# Fitting a nanobody to a helix and strand of a DUF4160 protein

How do you cover a surface where hydrocarbon and charge sit side by side? This site, on a DUF4160 domain-containing protein from Pseudomonadota, has a helical stretch in which proline, leucines, isoleucine and alanines mingle with a lysine, a serine and a glutamine. Beside it, a strand carries a glutamate between two valines. A binder has to bury nonpolar surface without leaving polar groups unpartnered.

All structures and outcomes here are computed, and none has been checked by experiment.

Target: MTTKYRFREKYRIQLREKDHPPPHVHLTGGGMDVMLSLETVEVMMGKAPPLIIKEALAWVSAHQMQLLEDWKRCYP

Starting nanobody: EVQLVESGGGLVQAGESLRLSCAASGSLDDLVMMGWYRQPPGKQREGVAAIFDTGNLRYAESVKGRFAISKANAKNTVYLQMNSLRPEDTAVYYCKVNLVLNKYWGQGTQVTVSS

This is the structural model for those sequences.
């Protein structure tokens, strides 16, 4: 598990090794675990406050290609 | 609120081309993705092509090299150029728009490719 981004002191966007397809990252912190799709840049599963989702998806959108490449290295 | 209007579908013969259009109206603040999905007869809806706010493009493997997605930013319109059409491309094609917090679908346009 690798933290790719931290924001607002307690939230993290994490890539988990050997996680299930389709390609995704986890938004964690504050007792939540939200799956974000790397293919479509949207919430797959889980709930979080709208402003937290907005910041997380904006960051994922800006780094989408690198995150997809990182996912591929975990699933050669 | 966003409204999507697809156009450009129809009946064509294998090997021919079509161009689909999807005009988006309303507020597109926080746009993430505009794209095309299709639902073949008797099958589940599947992704075809997407263009992201970063300019990145993604295509389904089955359409790479034959289909091209593009966007006219001044018109908030996304296009799907479909070349070398095959009978298996027959489907209802749907426009999709993802904002950060909201997702919108078009009504669909029928594309039928005869052999």
């Amino acid at each position: 598990m690798t933290t790719k981004y931290r924001f607002r002191e307690k939230y993290r966007i994490q890539l988990r090794e050997k996680d299930h397809p389709p390609p995704h990252v986890h938004l964690t912190g504050g007792g939540m675990d939200v799956m974000l799709s790397l293919e479509t840049v949207e919430v797959m599963m889980g709930k979080a406050p709208p402003l937290i989702i907005k910041e997380a998806l904006a960051w994922v959108s800006a780094h989408q290609m690198q995150l997809l490449e990182d996912w591929k290295r975990c699933y050669p | 609120e966003v409204q999507l209007v697809e156009s450009g579908g129809g009946l064509v013969q294998a090997g021919e081309s079509l161009r689909l259009s999807c005009a988006a109206s309303g507020s597109l603040d926080d746009l993430v993705m505009m794209g095309w999905y299709r639902q073949p007869p008797g099958k589940q809806r599947e992704g075809v092509a997407a263009i992201f706010d970063t300019g990145n493009l993604r295509y389904a493997e089955s359409v790479k090299g034959r289909f091209a997605i593009s966007k006219a930013n001044a018109k908030n319109t996304v296009y799907l150029q479909m070349n070398s059409l095959r009978p298996e491309d027959t489907a209802v094609y749907y426009c999709k728009v993802n904002l950060v917090l909201n997702k919108y679908w078009g009504q669909g346009t029928q594309v039928t490719v005869s052999s």

Numbering runs sequentially along each chain and follows no antibody scheme. Each variant is built on the current lead, the best design so far, and compared with it.

## Phe52→Ser + Thr54→Gln

In the nanobody's CDR2, Phe52 rests against the target's Thr40, Val41 and Gln64, while Thr54 grazes Ser61 and Ala62. The variant ranks worse than the starting design, and no reliable binding mode emerges. Losing the ring probably removes useful nonpolar contact, though the longer glutamine could also contribute.

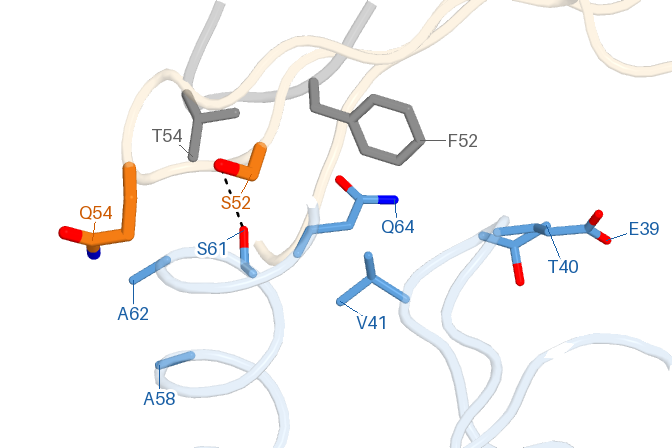
Phe52→Ser + Thr54→Gln near target Val41, Ser61 and Gln64, with old side chains in gray, new ones in orange and target residues in blue. In every panel, a dashed line is a polar contact in that particular model; the description keeps to bonds found in a majority of the models.

## Thr54→Val + Asn56→Val

Both CDR2 residues are marginal contacts: Thr54 skims target Ser61 and Ala62, and Asn56 skims Gln64 and Met65. This pair scores above the starting design and becomes the current lead.

Val54 now sits against the target's Ala58, and Val56 lightly meets Ser61 and Ala62. Valine is shaped like threonine but has a methyl in place of the hydroxyl, which plausibly suits an alanine neighbor. Elsewhere, the binder's Asp30 gains packing with Lys54, and its Asn98 lies against Glu42 and hydrogen-bonds to it. The binder appears to have settled differently, and neither valine can be credited alone.

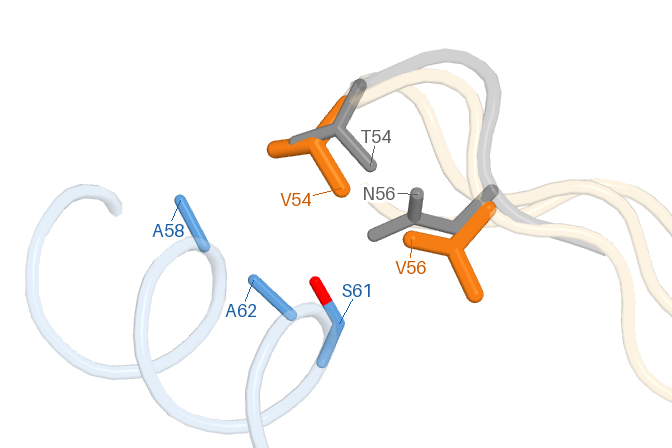
Thr54→Val + Asn56→Val beside target Ala58, Ser61 and Ala62, with the old binder laid onto the new pose.

## Val32→Ile + Phe52→Trp

In the current lead, CDR1's Val32 touches target Leu57, and Phe52 lies across Val41 and Ser61. Enlarging both is expected to hurt. The complex cannot be modelled with confidence, perhaps because one or both spots lack spare room.

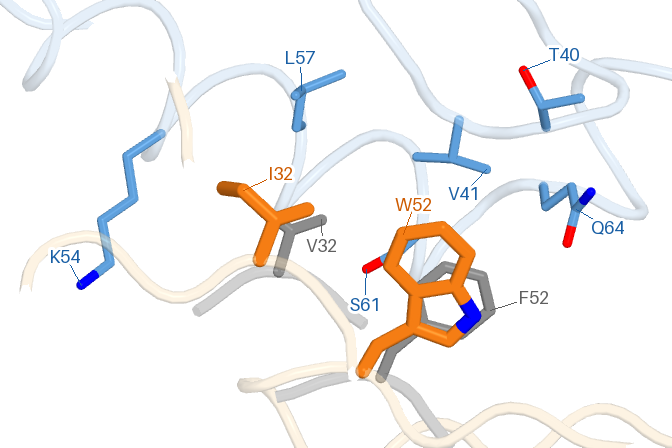
Val32→Ile + Phe52→Trp near target Val41, Leu57 and Ser61.

## Asn98→Phe

Asn98, in CDR3, leans on the target's Glu42 and donates a hydrogen bond to it. With phenylalanine here, the design scores far below the lead and has no dependable docking geometry. A ring cannot replace that hydrogen bond, and it may crowd the carboxylate or shield it from water.

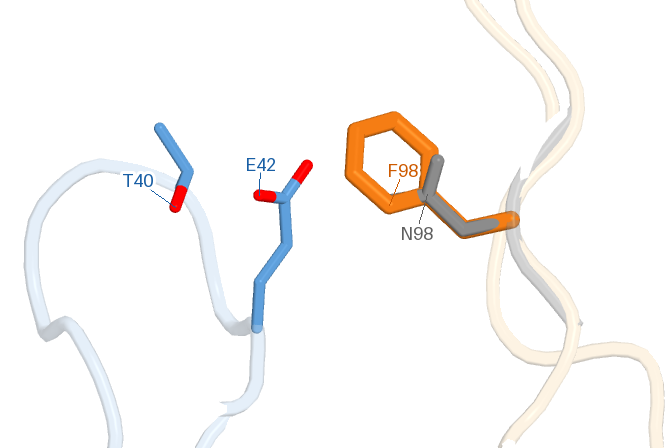
Asn98→Phe near target Thr40 and Glu42, laid onto the earlier design's pose.

## Phe52→Trp + Val100→Asp

Phe52 covers target Val41 and Ser61, while CDR3's Val100 nestles among Pro50, Ile53 and Lys54. Together these substitutions are expected to reduce affinity sharply, and the binder's placement becomes uncertain. Aspartate might seem a match for lysine, but it would also bring charge against proline and isoleucine. The tryptophan is an equally reasonable suspect.

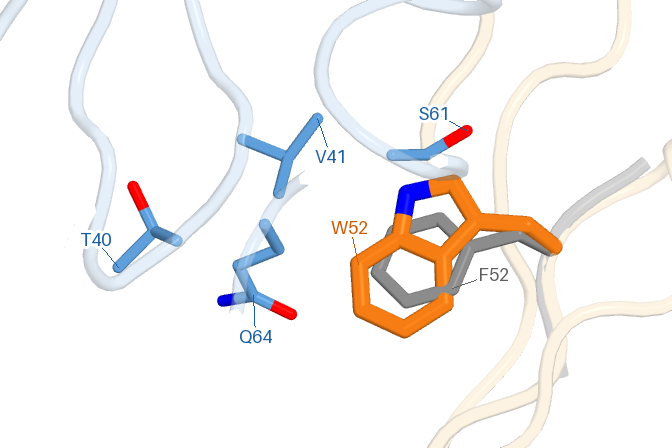
Phe52→Trp near target Val41 and Ser61, laid onto the earlier design's pose.

## Phe52→Tyr + Lys96→Tyr

Here the ring against target Val41 and Ser61 gains a hydroxyl, and CDR3 gives up Lys96, which forms a salt bridge with Glu42. The result ranks far worse, with no credible complex to inspect. Tyrosine cannot supply the lost positive charge, but the pair does not reveal which substitution matters more.

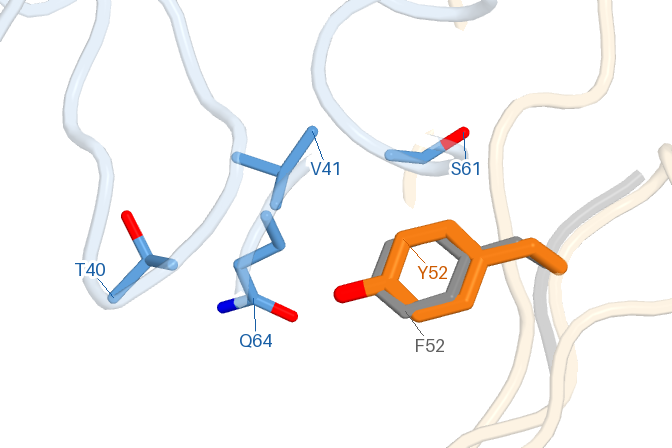
Phe52→Tyr near target Val41 and Ser61, laid onto the earlier design's pose.

## Asn98→Ser

Serine shortens the CDR3 side chain that touches and hydrogen-bonds to target Glu42. The variant scores about level with the lead, which is kept. Ser98 preserves the hydrogen bond, although its packing with Glu42 goes, as does that between the binder's Asp30 and target Lys54. Taken with the phenylalanine result, this suggests that a compact donor is what position 98 needs.

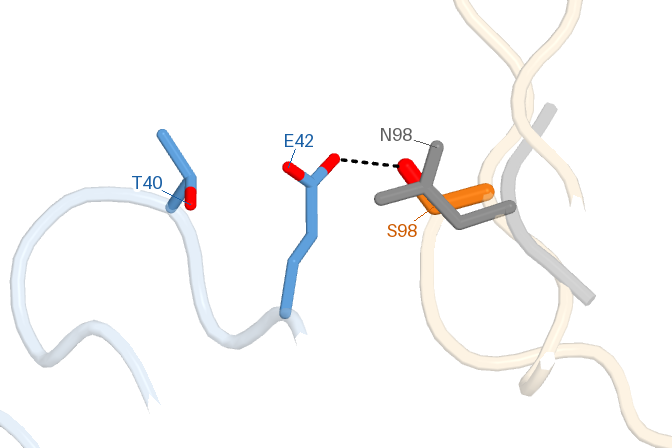
Asn98→Ser beside target Thr40 and Glu42.

## Asp30→Phe

CDR1's Asp30 lies against the target's Lys54 and forms a salt bridge with it. Phenylalanine is expected to enhance affinity, and this variant takes over as the lead.

The ring spreads across target Pro50, Leu51 and Lys54. That lysine also finds new partners in the binder: a hydrogen bond with the Leu31 backbone and a salt bridge with Asp53. Asn98 loses its packing against Glu42. The likely gain is that nonpolar surface gets covered while the lysine's charge stays satisfied.

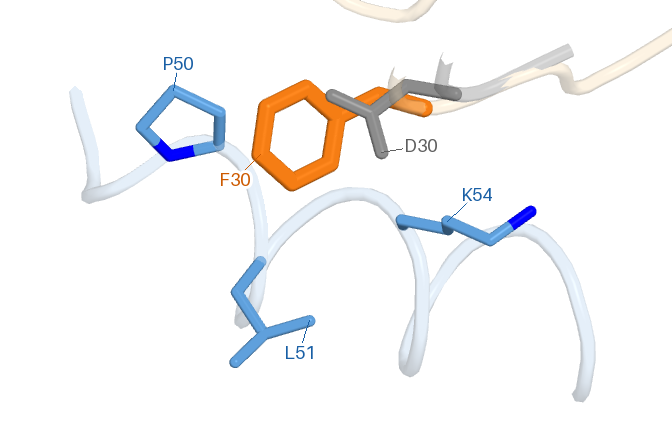
Asp30→Phe beside target Pro50, Leu51 and Lys54.

## Phe52→Val + Val56→Met

Phe52 spans target Val41 and Ser61, and Val56 just reaches Ser61 and Ala62. The combination falls far below the lead and yields no trustworthy pose. Both replacements are nonpolar, so shape is the likelier issue: valine may be too short, methionine too long, or both.

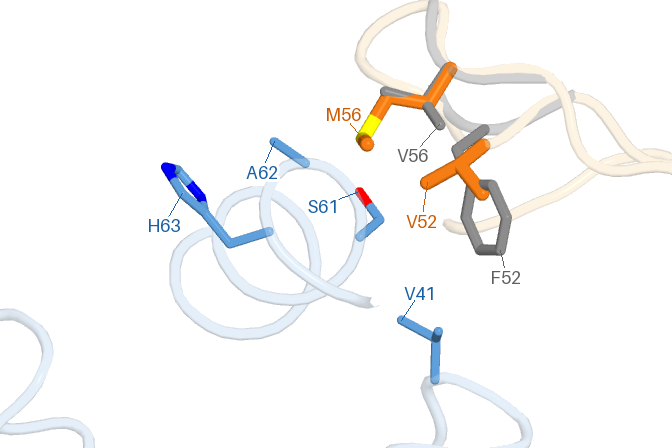
Phe52→Val + Val56→Met near target Val41, Ser61 and Ala62, laid onto the earlier design's pose.

## Phe52→Tyr

This time the only change is a hydroxyl on the ring contacting target Val41 and Ser61. It is expected to hurt badly, and the modelled binder has no well-defined position. The ring tip may have neither room nor a partner for a polar group. This substitution could therefore account for the earlier Phe52→Tyr + Lys96→Tyr result, leaving Lys96's importance unresolved.

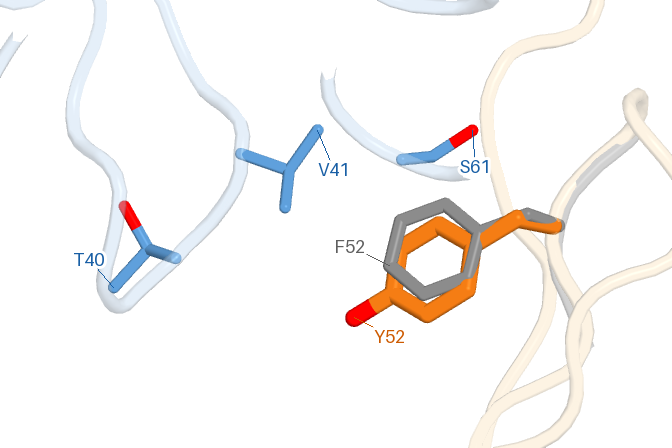
Phe52→Tyr near target Thr40, Val41 and Ser61, laid onto the earlier design's pose.

## Phe30→Ser + Val100→Asp

The binder's Phe30 and Val100 both touch target Pro50 and Lys54, with Phe30 also reaching Leu51 and Val100 reaching Ile53. Making both polar ranks far worse, and no convincing arrangement is found. The pair presumably strips much of the hydrophobic cover from this end of the helix.

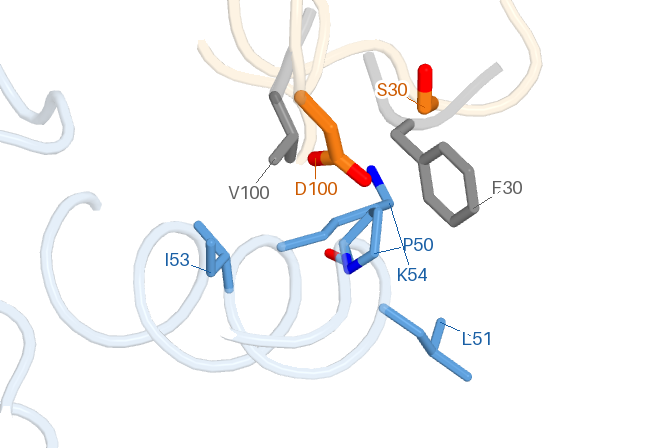
Phe30→Ser + Val100→Asp near target Pro50, Leu51, Ile53 and Lys54, laid onto the earlier design's pose.

## Val56→His

Val56 makes only glancing contact with target Ser61 and Ala62. Histidine scores below it. His56 still brushes Ser61 but no longer reaches Ala62, so a small nonpolar group may fit better, though such faint contacts explain little.

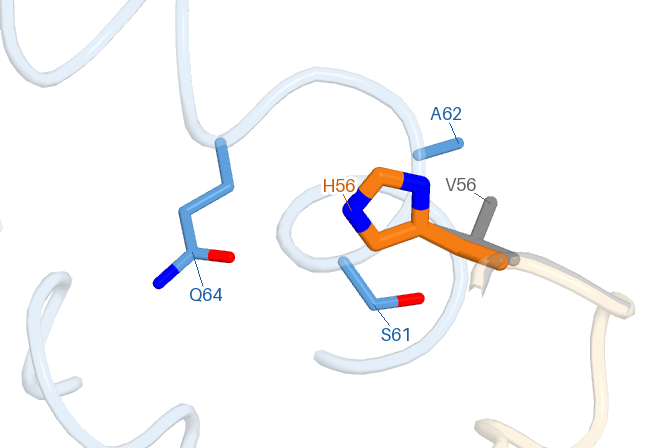
Val56→His beside target Ser61, Ala62 and Gln64.

## Leu31→Trp

CDR1's Leu31 hydrogen-bonds to target Lys54 through its backbone. Tryptophan is expected to reduce affinity greatly, and the docking becomes unreliable. The contacts do not explain this, since tryptophan has the same backbone atoms. Its bulk may reshape the loop.

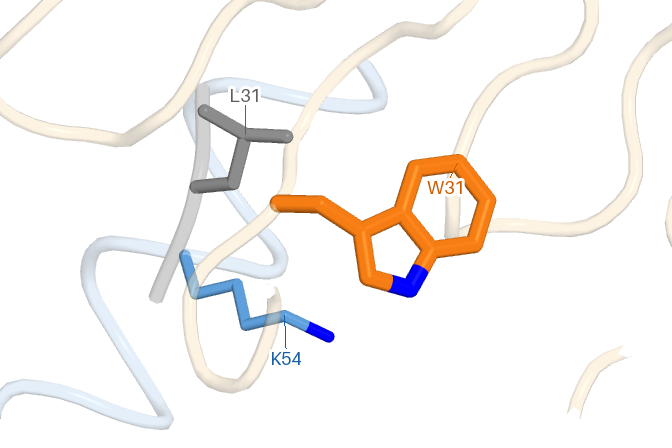
Leu31→Trp near target Lys54.

## Phe30→Tyr + Phe52→Ile

Phe30 covers target Pro50, Leu51 and Lys54, while Phe52 covers Val41 and Ser61. This variant ranks far worse than the lead, without a pose worth interpreting. Branched isoleucine may be a poor stand-in for a flat ring, but the pair alone cannot exclude an effect of the tyrosine.

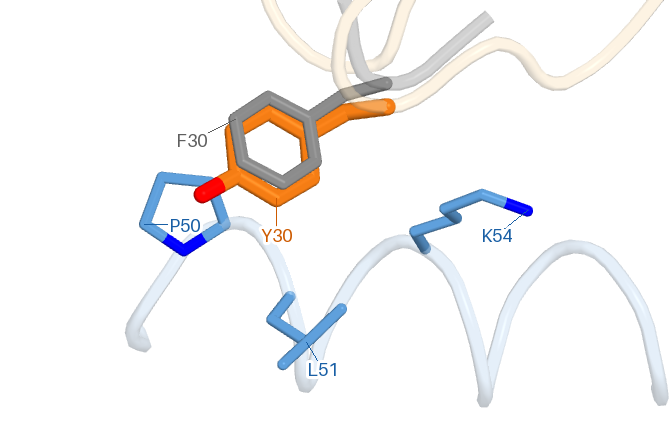
Phe30→Tyr near target Pro50, Leu51 and Lys54.

## Arg58→Ser

In the current lead, CDR2's Arg58 hydrogen-bonds to the target's Gln64 and to the backbone of Ser61. Shortening it is expected to hurt. Ser58 makes no lasting contact with the target, most likely because its hydroxyl cannot reach that far.

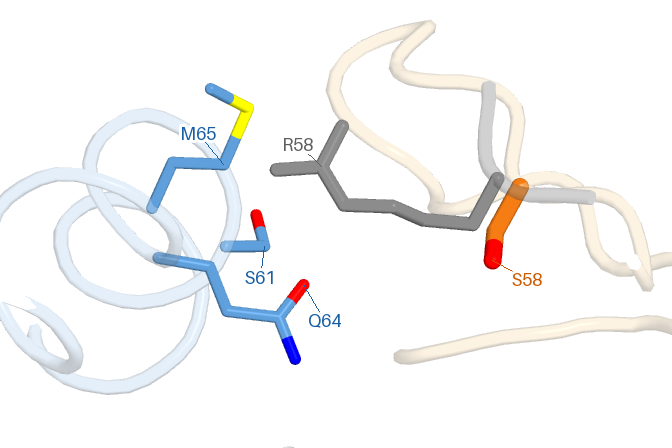
Arg58→Ser near target Ser61, Gln64 and Met65.

## Arg58→Lys + Leu101→Phe

Arg58 supplies those hydrogen bonds to target Ser61 and Gln64, and CDR3's Leu101 rests on Pro50. The double substitution ranks better and is carried forward as the lead.

Lys58 keeps both hydrogen bonds, and Phe101 extends over Pro50 and Ile53, while the binder's Phe30 loses contact with Lys54. Broader nonpolar coverage is a plausible reason for the gain, but neither substitution is tested alone.

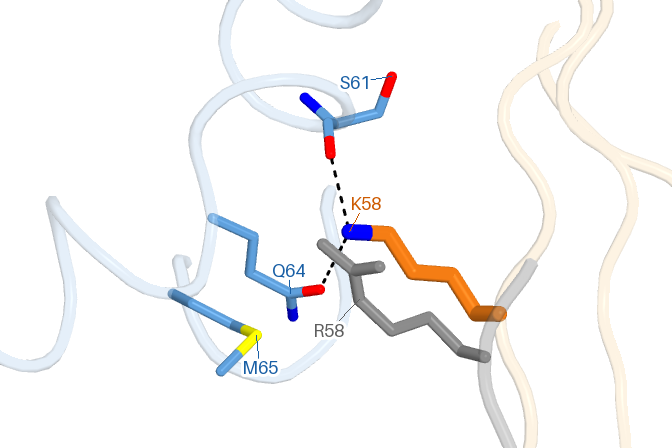
Arg58→Lys beside target Ser61, Gln64 and Met65.

## Phe52→Trp

Tryptophan now appears by itself in place of the ring against target Val41 and Ser61. The design scores far below the lead and again lacks a confident placement. Since tyrosine also fares poorly, the space between strand and helix seems to allow little beyond a phenyl ring.

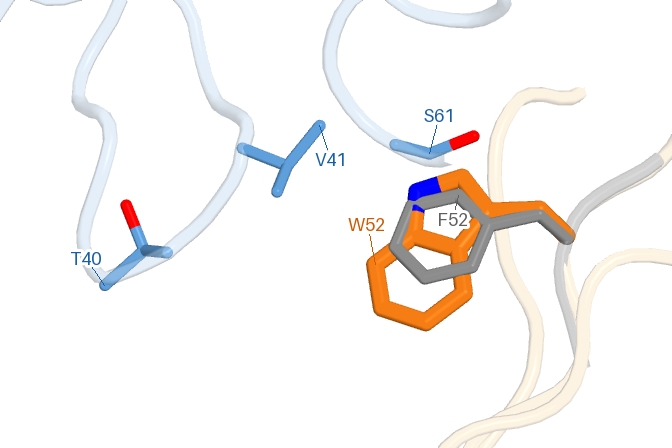
Phe52→Trp near target Thr40, Val41 and Ser61, laid onto the earlier design's pose.

## Phe30→Asp + Lys58→Asn

Phe30 lies on target Pro50 and Leu51, and Lys58 hydrogen-bonds to the Ser61 backbone and Gln64. A large drop in affinity is predicted, with no secure binding mode. Aspartate reverses an earlier gain, and asparagine, like serine, may be too short at 58, so the losses could compound.

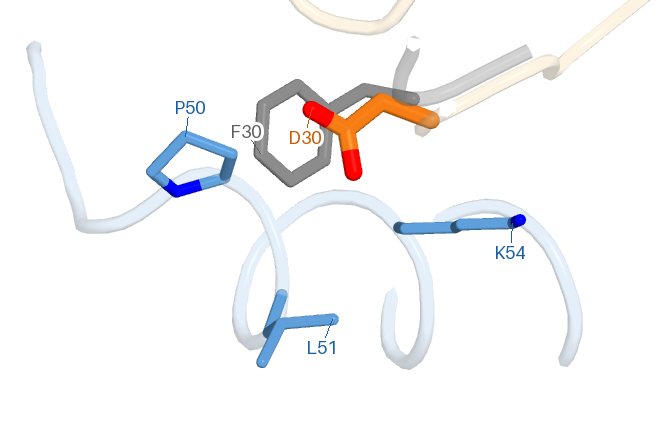
Phe30→Asp near target Pro50, Leu51 and Lys54.

## Phe30→Tyr

This adds a hydroxyl to the CDR1 ring resting on target Pro50 and Leu51. The ranking is essentially unchanged, and the lead keeps phenylalanine. Tyr30 makes the same contacts, perhaps with its hydroxyl facing water. That points to isoleucine as the likelier problem in Phe30→Tyr + Phe52→Ile, although that pair was built on an earlier lead.

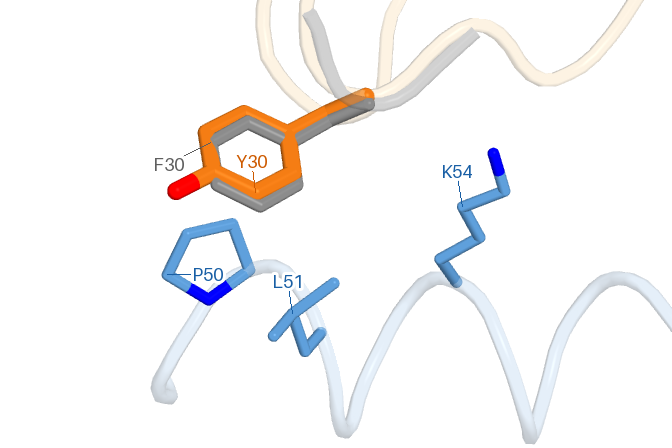
Phe30→Tyr beside target Pro50, Leu51 and Lys54.

## What this target wants from a binder

The best design carries Asp30→Phe, Thr54→Val, Asn56→Val, Arg58→Lys and Leu101→Phe. It ranks far better than the start, though its predicted interface is only moderately confident.

Final nanobody: EVQLVESGGGLVQAGESLRLSCAASGSLDFLVMMGWYRQPPGKQREGVAAIFDVGVLKYAESVKGRFAISKANAKNTVYLQMNSLRPEDTAVYYCKVNLVFNKYWGQGTQVTVSS

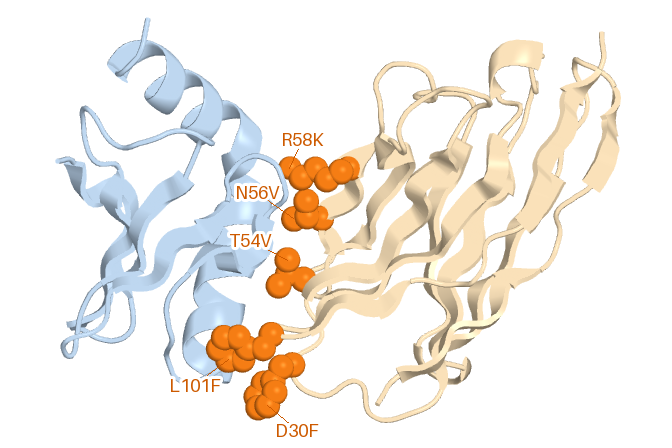
The whole final complex, with the target in pale blue, the binder in pale orange and side chains that differ from the start as orange spheres.

The predictions favor nonpolar cover along the target's helix. An aromatic ring at binder position 30, either Phe or Tyr, covers Pro50 and Leu51, while Val100 and Phe101 cover Pro50 and Ile53. Compact valines at 32, 54 and 56 meet Leu57, Ala58 and the Ser61–Ala62 surface, respectively. Phe52, against Val41 and Ser61, looks especially strict: every variant replacing it ranks worse, including Tyr and Trp on their own.

The favored design also gives the target's polar groups partners. Target Lys54 pairs with the binder's Asp53 and Leu31 backbone. Glu42 takes salt bridges from Lys96 and Lys103, plus a hydrogen bond from a small donor, Asn or Ser, at 98. A long donor at 58, Lys or Arg, reaches Gln64 and the Ser61 backbone.

The predictions argue against bulky rings at 31 and 98, histidine at 56 and a short side chain at 58. Aspartate at 100 also looks risky, though it appears only alongside other substitutions.